User: The target is the transcription antitermination protein NusB from Alphaproteobacteria.

Target sequence: MEDMPEKQAPKSTEKKKGGARSVSRLGAVQALYQLELTGGNPEAVINEFLDHYLGQDVEGVVYGRPDKSFFKDLMLGVSTNRIALDAEISRVLSNDWPLDRLAAVIRAILRAGAYELRHRPDVPTKAIINEYVDVAHAFYSDAEPGFVNGVLDRLGRELRG

Starting minibinder: GLSKEEREEKVKELKEEFKELFEKLKKKIKDPKELRRHIILGKLKETILTIVANQGKNFDLVVREAEEEIEFLRSVLR

Model: All structures and binding outcomes discussed here are computed predictions, not measurements.

User: What do the binder replacements R36V and I40L do?

Model: R36 starts against target V61, and I40 against target Y63. The pair is predicted to be tolerated, with no real gain, so the starting design remains the running best. V36 touches target V61 and Y63, while L40 moves to target Y53 and V58, perhaps an even trade.

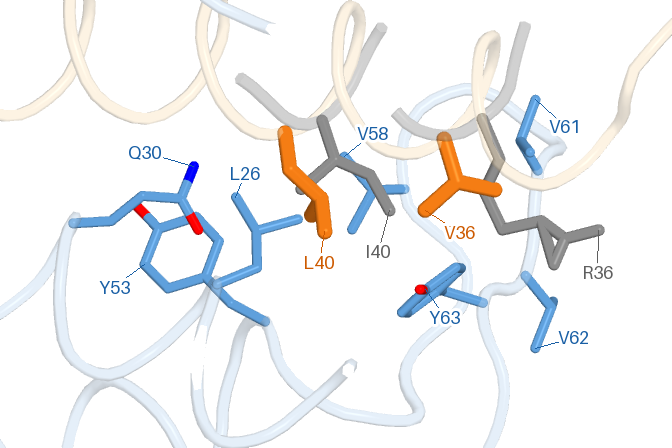
R36V and I40L, with old side chains gray, new ones orange, and target residues including Y53, V58, V61 and Y63 blue. Dashes in these pictures mark polar contacts in a single prediction; the text goes by what most predictions agree on, which may be fewer bonds.

User: What about I40M with I51S?

Model: Both sit on binder helix 2, I40 against target Y63 and I51 against target Q34 and T38. The modelled interface improves greatly, making this the running best. M40 reaches target L26, Y63 and F139, while S51 only grazes its old neighbors. Binder R37 also moves from target A138 to F139, Y140 and S141. Flexible methionine may fit this hydrophobic patch better, though the credit cannot be divided between the replacements.

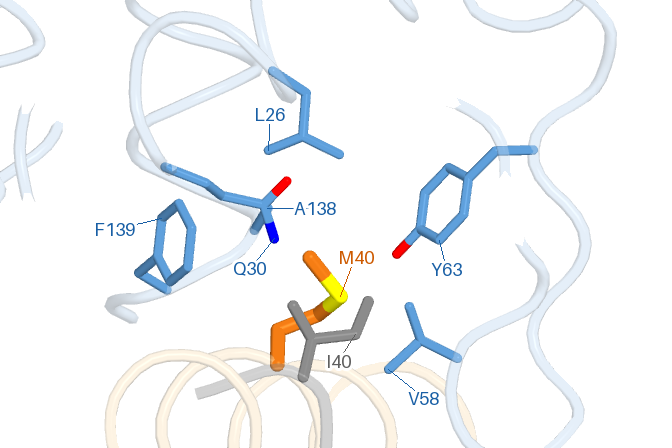
I40M near target L26, Y63 and F139, with the old binder laid onto the new pose.

User: Keeping those two, what happens with R37Y?

Model: R37, on helix 2, lies along target F139, Y140 and S141. Tyrosine is predicted to weaken binding sharply and is dropped. Y37 meets target L26 instead, the binder shifts, and its M40 leaves target F139. A rigid ring probably cannot follow arginine's path along the surface.

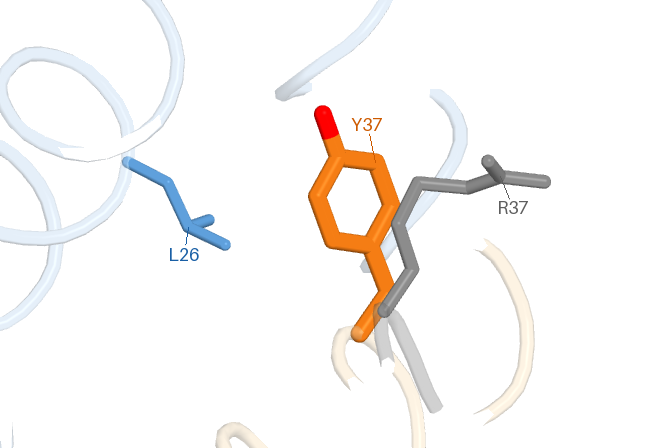
R37Y beside target L26, with the old binder overlaid on the new pose.

User: How do I39L and V52A fare together?

Model: On helix 2, I39 touches target E59 and V52 touches target T38. The pair is computed to be favorable and joins the running best. L39 stays against target E59, A52 hardly reaches target T38, and binder N58 loses packing with target L37 and a hydrogen bond to the target's T38 backbone. These contacts do not explain the gain.

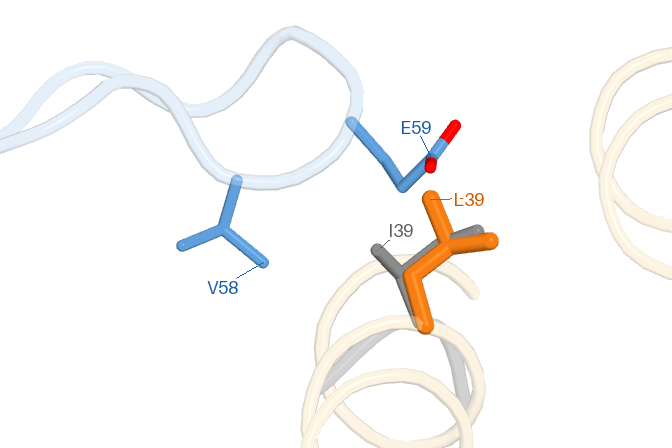
I39L beside target V58 and E59.

User: And R37V with E65K?

Model: R37 still rests on target F139 through S141, while E65, on helix 3, brushes target Y33 and L37. The modelled interface deteriorates badly, so neither is kept. V37 touches only target A138, and K65 has no stable partner. The binder repositions, pulling its M40 off target L26, Y63 and F139. Losing arginine's reach is a plausible cause, though the charge reversal may contribute.

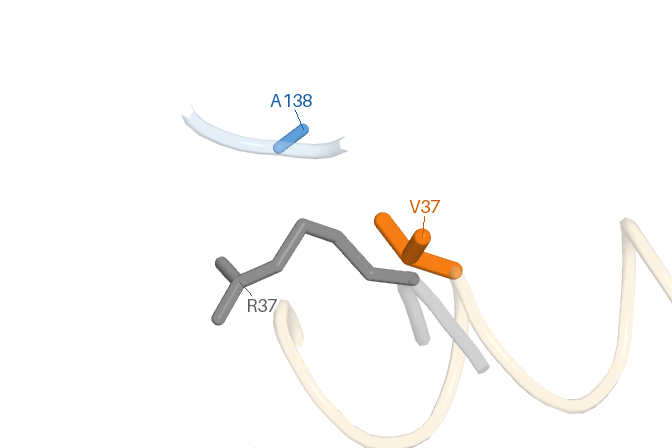
R37V beside target A138, with the old binder superimposed on the new pose.

User: What if R37V comes with F22M instead?

Model: F22, on helix 1, leans on target E59, and R37 on target F139 through S141. This variant is predicted to be very damaging and is discarded. M22 makes no lasting contact, V37 meets target L26, A138 and F139, and the binder shifts again. Every replacement of R37 so far accompanies a shift, suggesting that arginine helps set the binder's position.

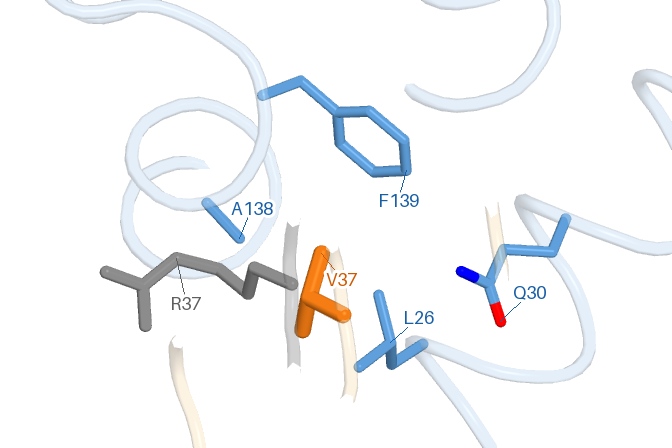
R37V near target L26, A138 and F139, with the old binder laid onto the new pose.

User: What does K43Y do?

Model: K43, on helix 2, touches target V58 and forms a salt bridge with target E59. The replacement is computed to be unfavorable, so lysine stays. Y43 keeps the contact with target V58, but a neutral ring cannot supply the salt bridge, which likely explains the loss.

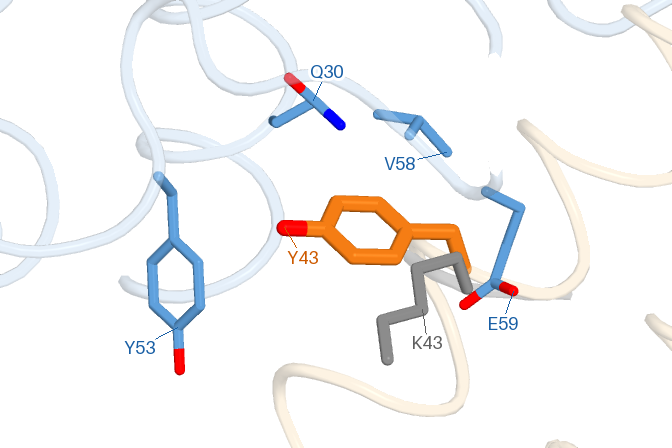
K43Y among target Y53, V58 and E59.

User: How about K45F and L61I?

Model: K45, on helix 2, rests against target Y33, and L61, on helix 3, against target L37. Predicted binding is essentially unchanged, and the running best stands. F45 covers both target residues, while I61 loses steady contact. Added packing at one position may offset its loss at the other.

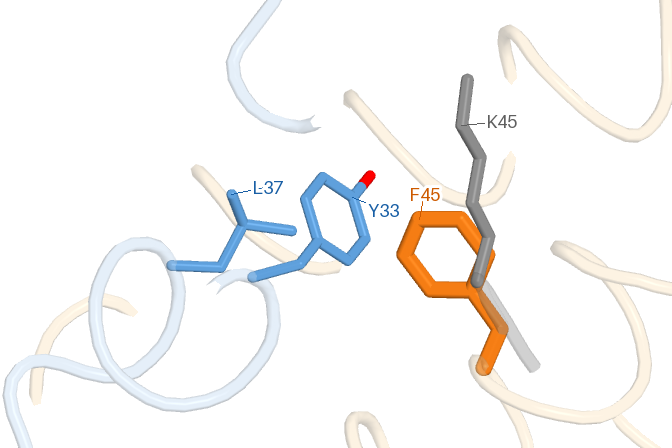
K45F beside target Y33 and L37.

User: What comes of K26R?

Model: From helix 1, K26 lies against target E59 and forms a salt bridge with it. Arginine is predicted to weaken binding and is not adopted. The bridge survives, but the packing goes, as do the contacts of binder F22 with target E59 and binder M40 with target L26. Shape seems to matter here as well as charge.

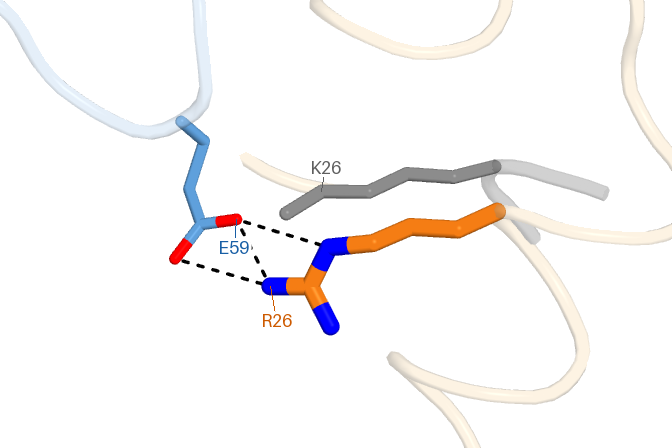
K26R beside target E59.

User: And M40I with T47A?

Model: M40 spans target L26, V58, Y63 and F139, while T47, further along helix 2, touches target Y53. The pair is computed to be highly unfavorable and is set aside. I40 retains only target Y63 and F139, and A47 scarcely reaches target Y53. Both shorter side chains probably leave gaps, and either could account for the result.

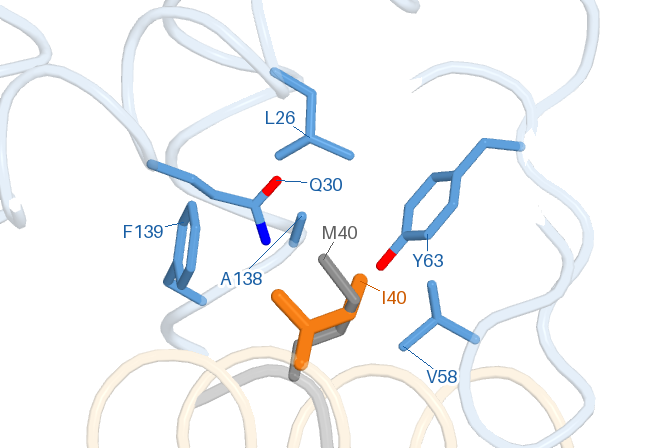
M40I among target L26, V58, Y63 and F139.

User: What happens with I48H and E65I?

Model: I48, on helix 2, sits among target Y33, Q34, L37 and T38, while E65 skims target Y33 and L37. The modelled interface deteriorates severely, leaving the running best as it is. H48 hydrogen-bonds to target Y33 but loses target L37, which binder I65 now touches. The histidine ring may fit poorly despite its new bond, although its effect is not isolated.

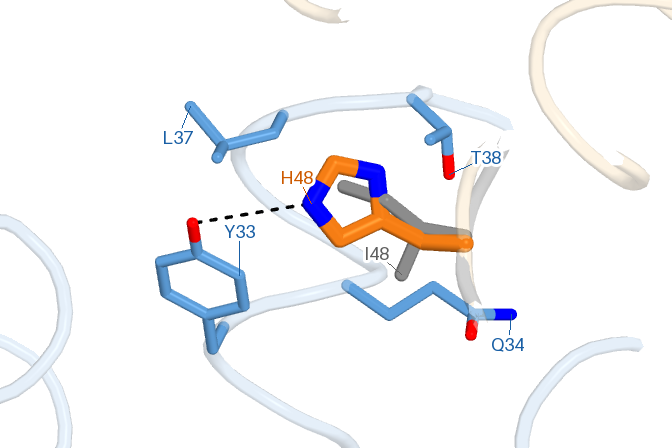
I48H among target Y33, Q34, L37 and T38.

User: What about S51K?

Model: S51 makes only glancing contact with target Q34 and T38. Lysine is predicted to be strongly damaging, so serine remains. K51 presses on both and forms a salt bridge with target E48, but the binder shifts, and its F22 and K26 lose their packing with target E59. Accommodating a long side chain here apparently costs contacts elsewhere.

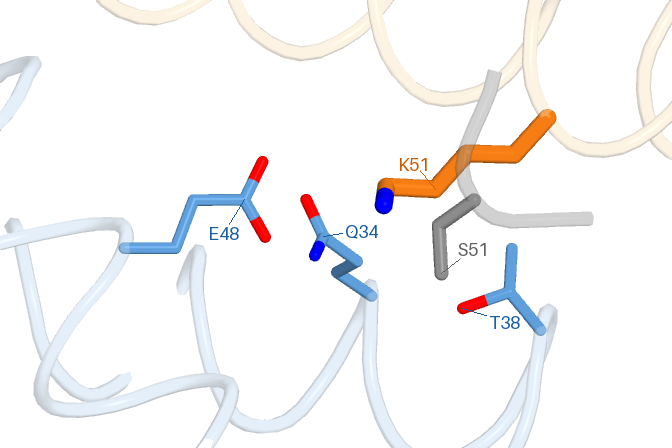
S51K near target Q34, T38 and E48, with the old binder overlaid on the new pose.

User: How does F22L fare?

Model: F22 lies against target E59. Predicted binding weakens greatly, and phenylalanine is retained. L22 has no consistent target contact, like methionine earlier. The aromatic ring may provide the bulk needed to reach the target from helix 1.

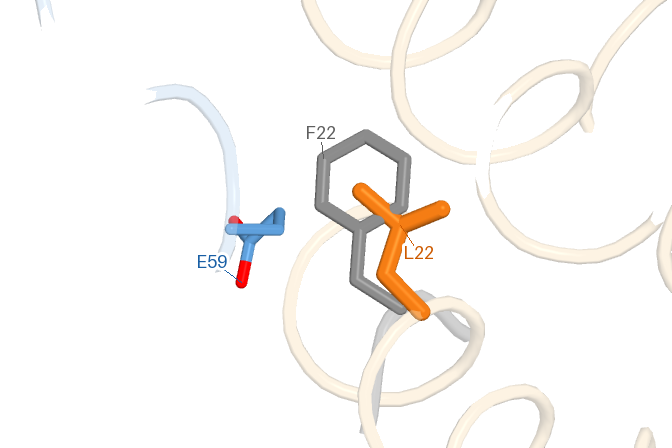
F22L beside target E59.

User: What does I48T do?

Model: I48 touches target Y33, Q34, L37 and T38. Threonine is predicted to be advantageous and enters the running best. T48 keeps only target Y33 and Q34, while binder S51 now settles against target Q34. A smaller, more polar branched residue may let this stretch of helix seat more comfortably.

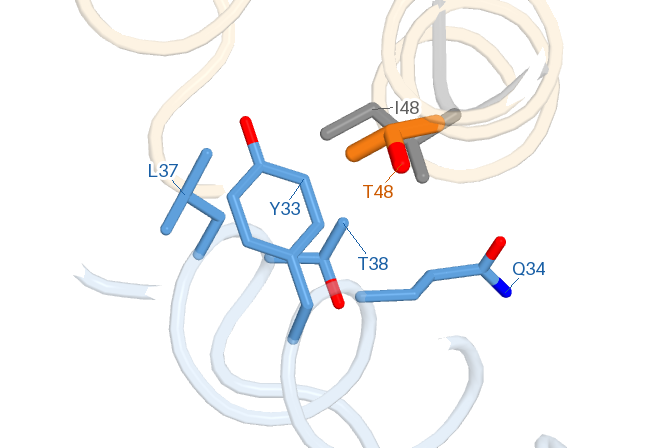
I48T among target Y33, Q34, L37 and T38.

User: And E23S?

Model: E23, on helix 1, places a negative charge near the similarly charged target E59. The replacement is predicted to be tolerated without benefit and is not carried forward. S23 has no regular target contact, and binder K57 loses its hydrogen bond to the backbone of target G39. The repulsion may be minor, or that loss may cancel the relief.

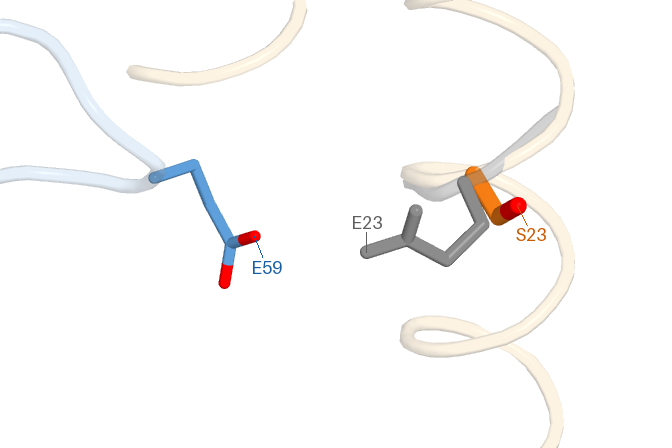
E23S beside target E59.

User: What is the effect of K45Q?

Model: K45 rests on target Y33 without a hydrogen bond. The modelled interface improves, and this variant becomes the running best. Q45 both touches and hydrogen-bonds to that tyrosine. Binder L41 also gains contact with it, T47 bonds to target Q34, and T48 reaches target L37, although M40 leaves target Y63. A neutral amide may suit the tyrosine's surroundings better than a charge.

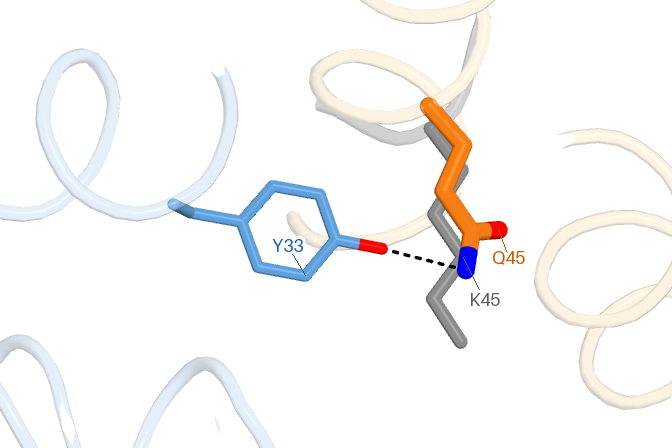
K45Q beside target Y33.

User: With Q45 in place, what does T48I do?

Model: T48 now touches target Y33, Q34 and L37. Restoring isoleucine is computed to be unfavorable, so threonine stays. I48 meets target Y33 and Q34, but target Q34 loses its hydrogen bond with binder T47 and its packing with binder S51. This supports the idea that a smaller residue lets its neighbors engage.

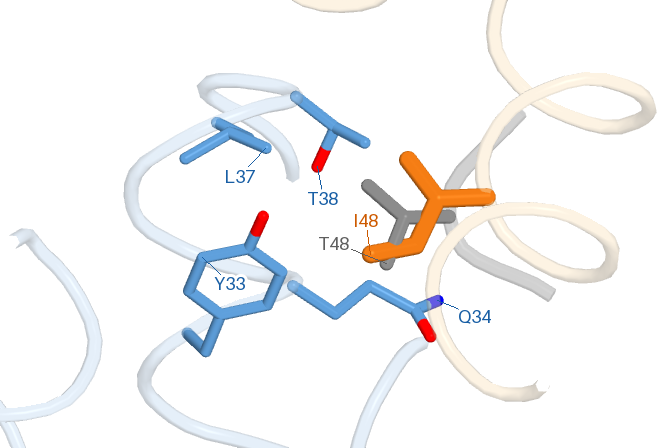
T48I among target Y33, Q34, L37 and T38.

User: What about A52L with K57D?

Model: A52 grazes target T38, while K57, in a binder loop, touches target G39 and hydrogen-bonds to its backbone. The pair is predicted to weaken binding substantially and is rejected. L52 gains packing with target T38, but D57 disengages and binder Q45 loses target Y33. Aspartate's side chain cannot donate lysine's hydrogen bond, and leucine may crowd the helix, so either could be responsible.

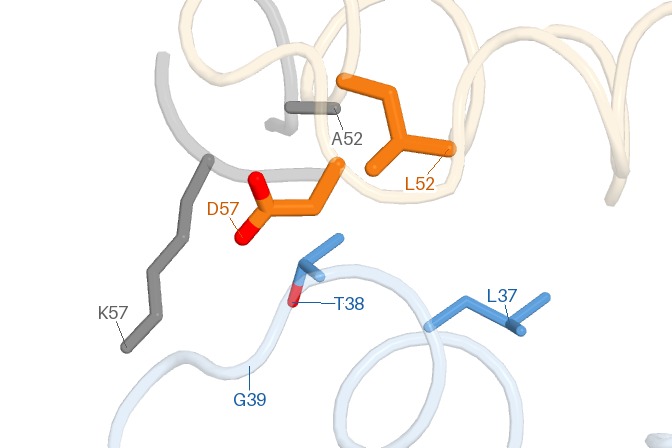
A52L and K57D near target L37, T38 and G39.

User: How does L61W fare?

Model: L61 now only brushes target L37. The modelled interface holds about level, so the running best is unchanged. W61 lies against target E36 and L37, while binder N58 loses contact with target T38. Extra bulk at this edge seems to add little.

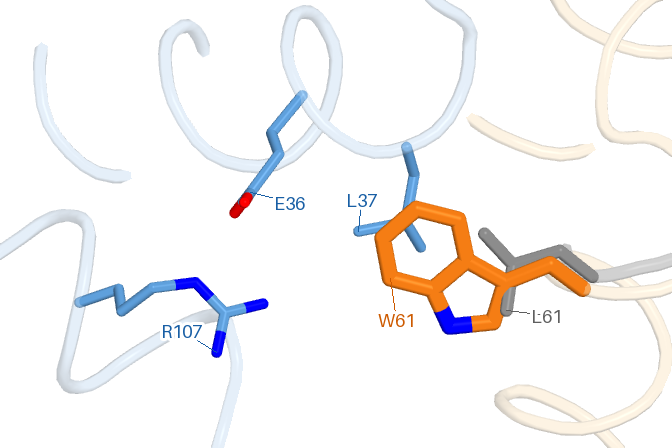
L61W near target E36, L37 and R107.

User: Which design is best overall, and what does this target want from a binder?

Model: The best carries I39L, I40M, K45Q, I48T, I51S and V52A. Its interface is confidently modelled and predicted to be far more favorable than the starting one.

Final sequence: GLSKEEREEKVKELKEEFKELFEKLKKKIKDPKELRRHLMLGKLQETTLTSAANQGKNFDLVVREAEEEIEFLRSVLR

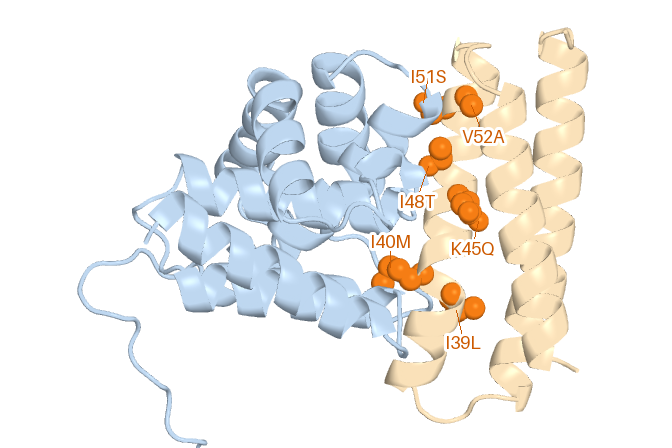
The final complex, with the target pale blue, the binder pale orange, and side chains that differ from the start as orange spheres.

The predictions favor an interface carried by binder helix 2, with long, flexible side chains at one end: R37 along target A138 through S141, and M40 against target A138 and F139. In the middle, binder L41 and L44 provide hydrophobic packing on target Y33, and the amide of Q45 adds a hydrogen bond. Toward the other end, small polar residues are favored around target Q34, namely binder T47, T48 and S51, with the clearest evidence for T48.

On the flanks, the predictions favor keeping the binder's aromatic F22, although its contact is absent from the final model, and the lysines K26 and K43 near target E59. The best design also retains binder K57 as a hydrogen-bond donor to target G39.

They argue against tyrosine or valine at binder position 37, larger residues at 48 and lysine at 51. A new salt bridge or hydrogen bond is not enough by itself to improve predicted binding, so each side chain is best judged by how the whole helix sits with it in place.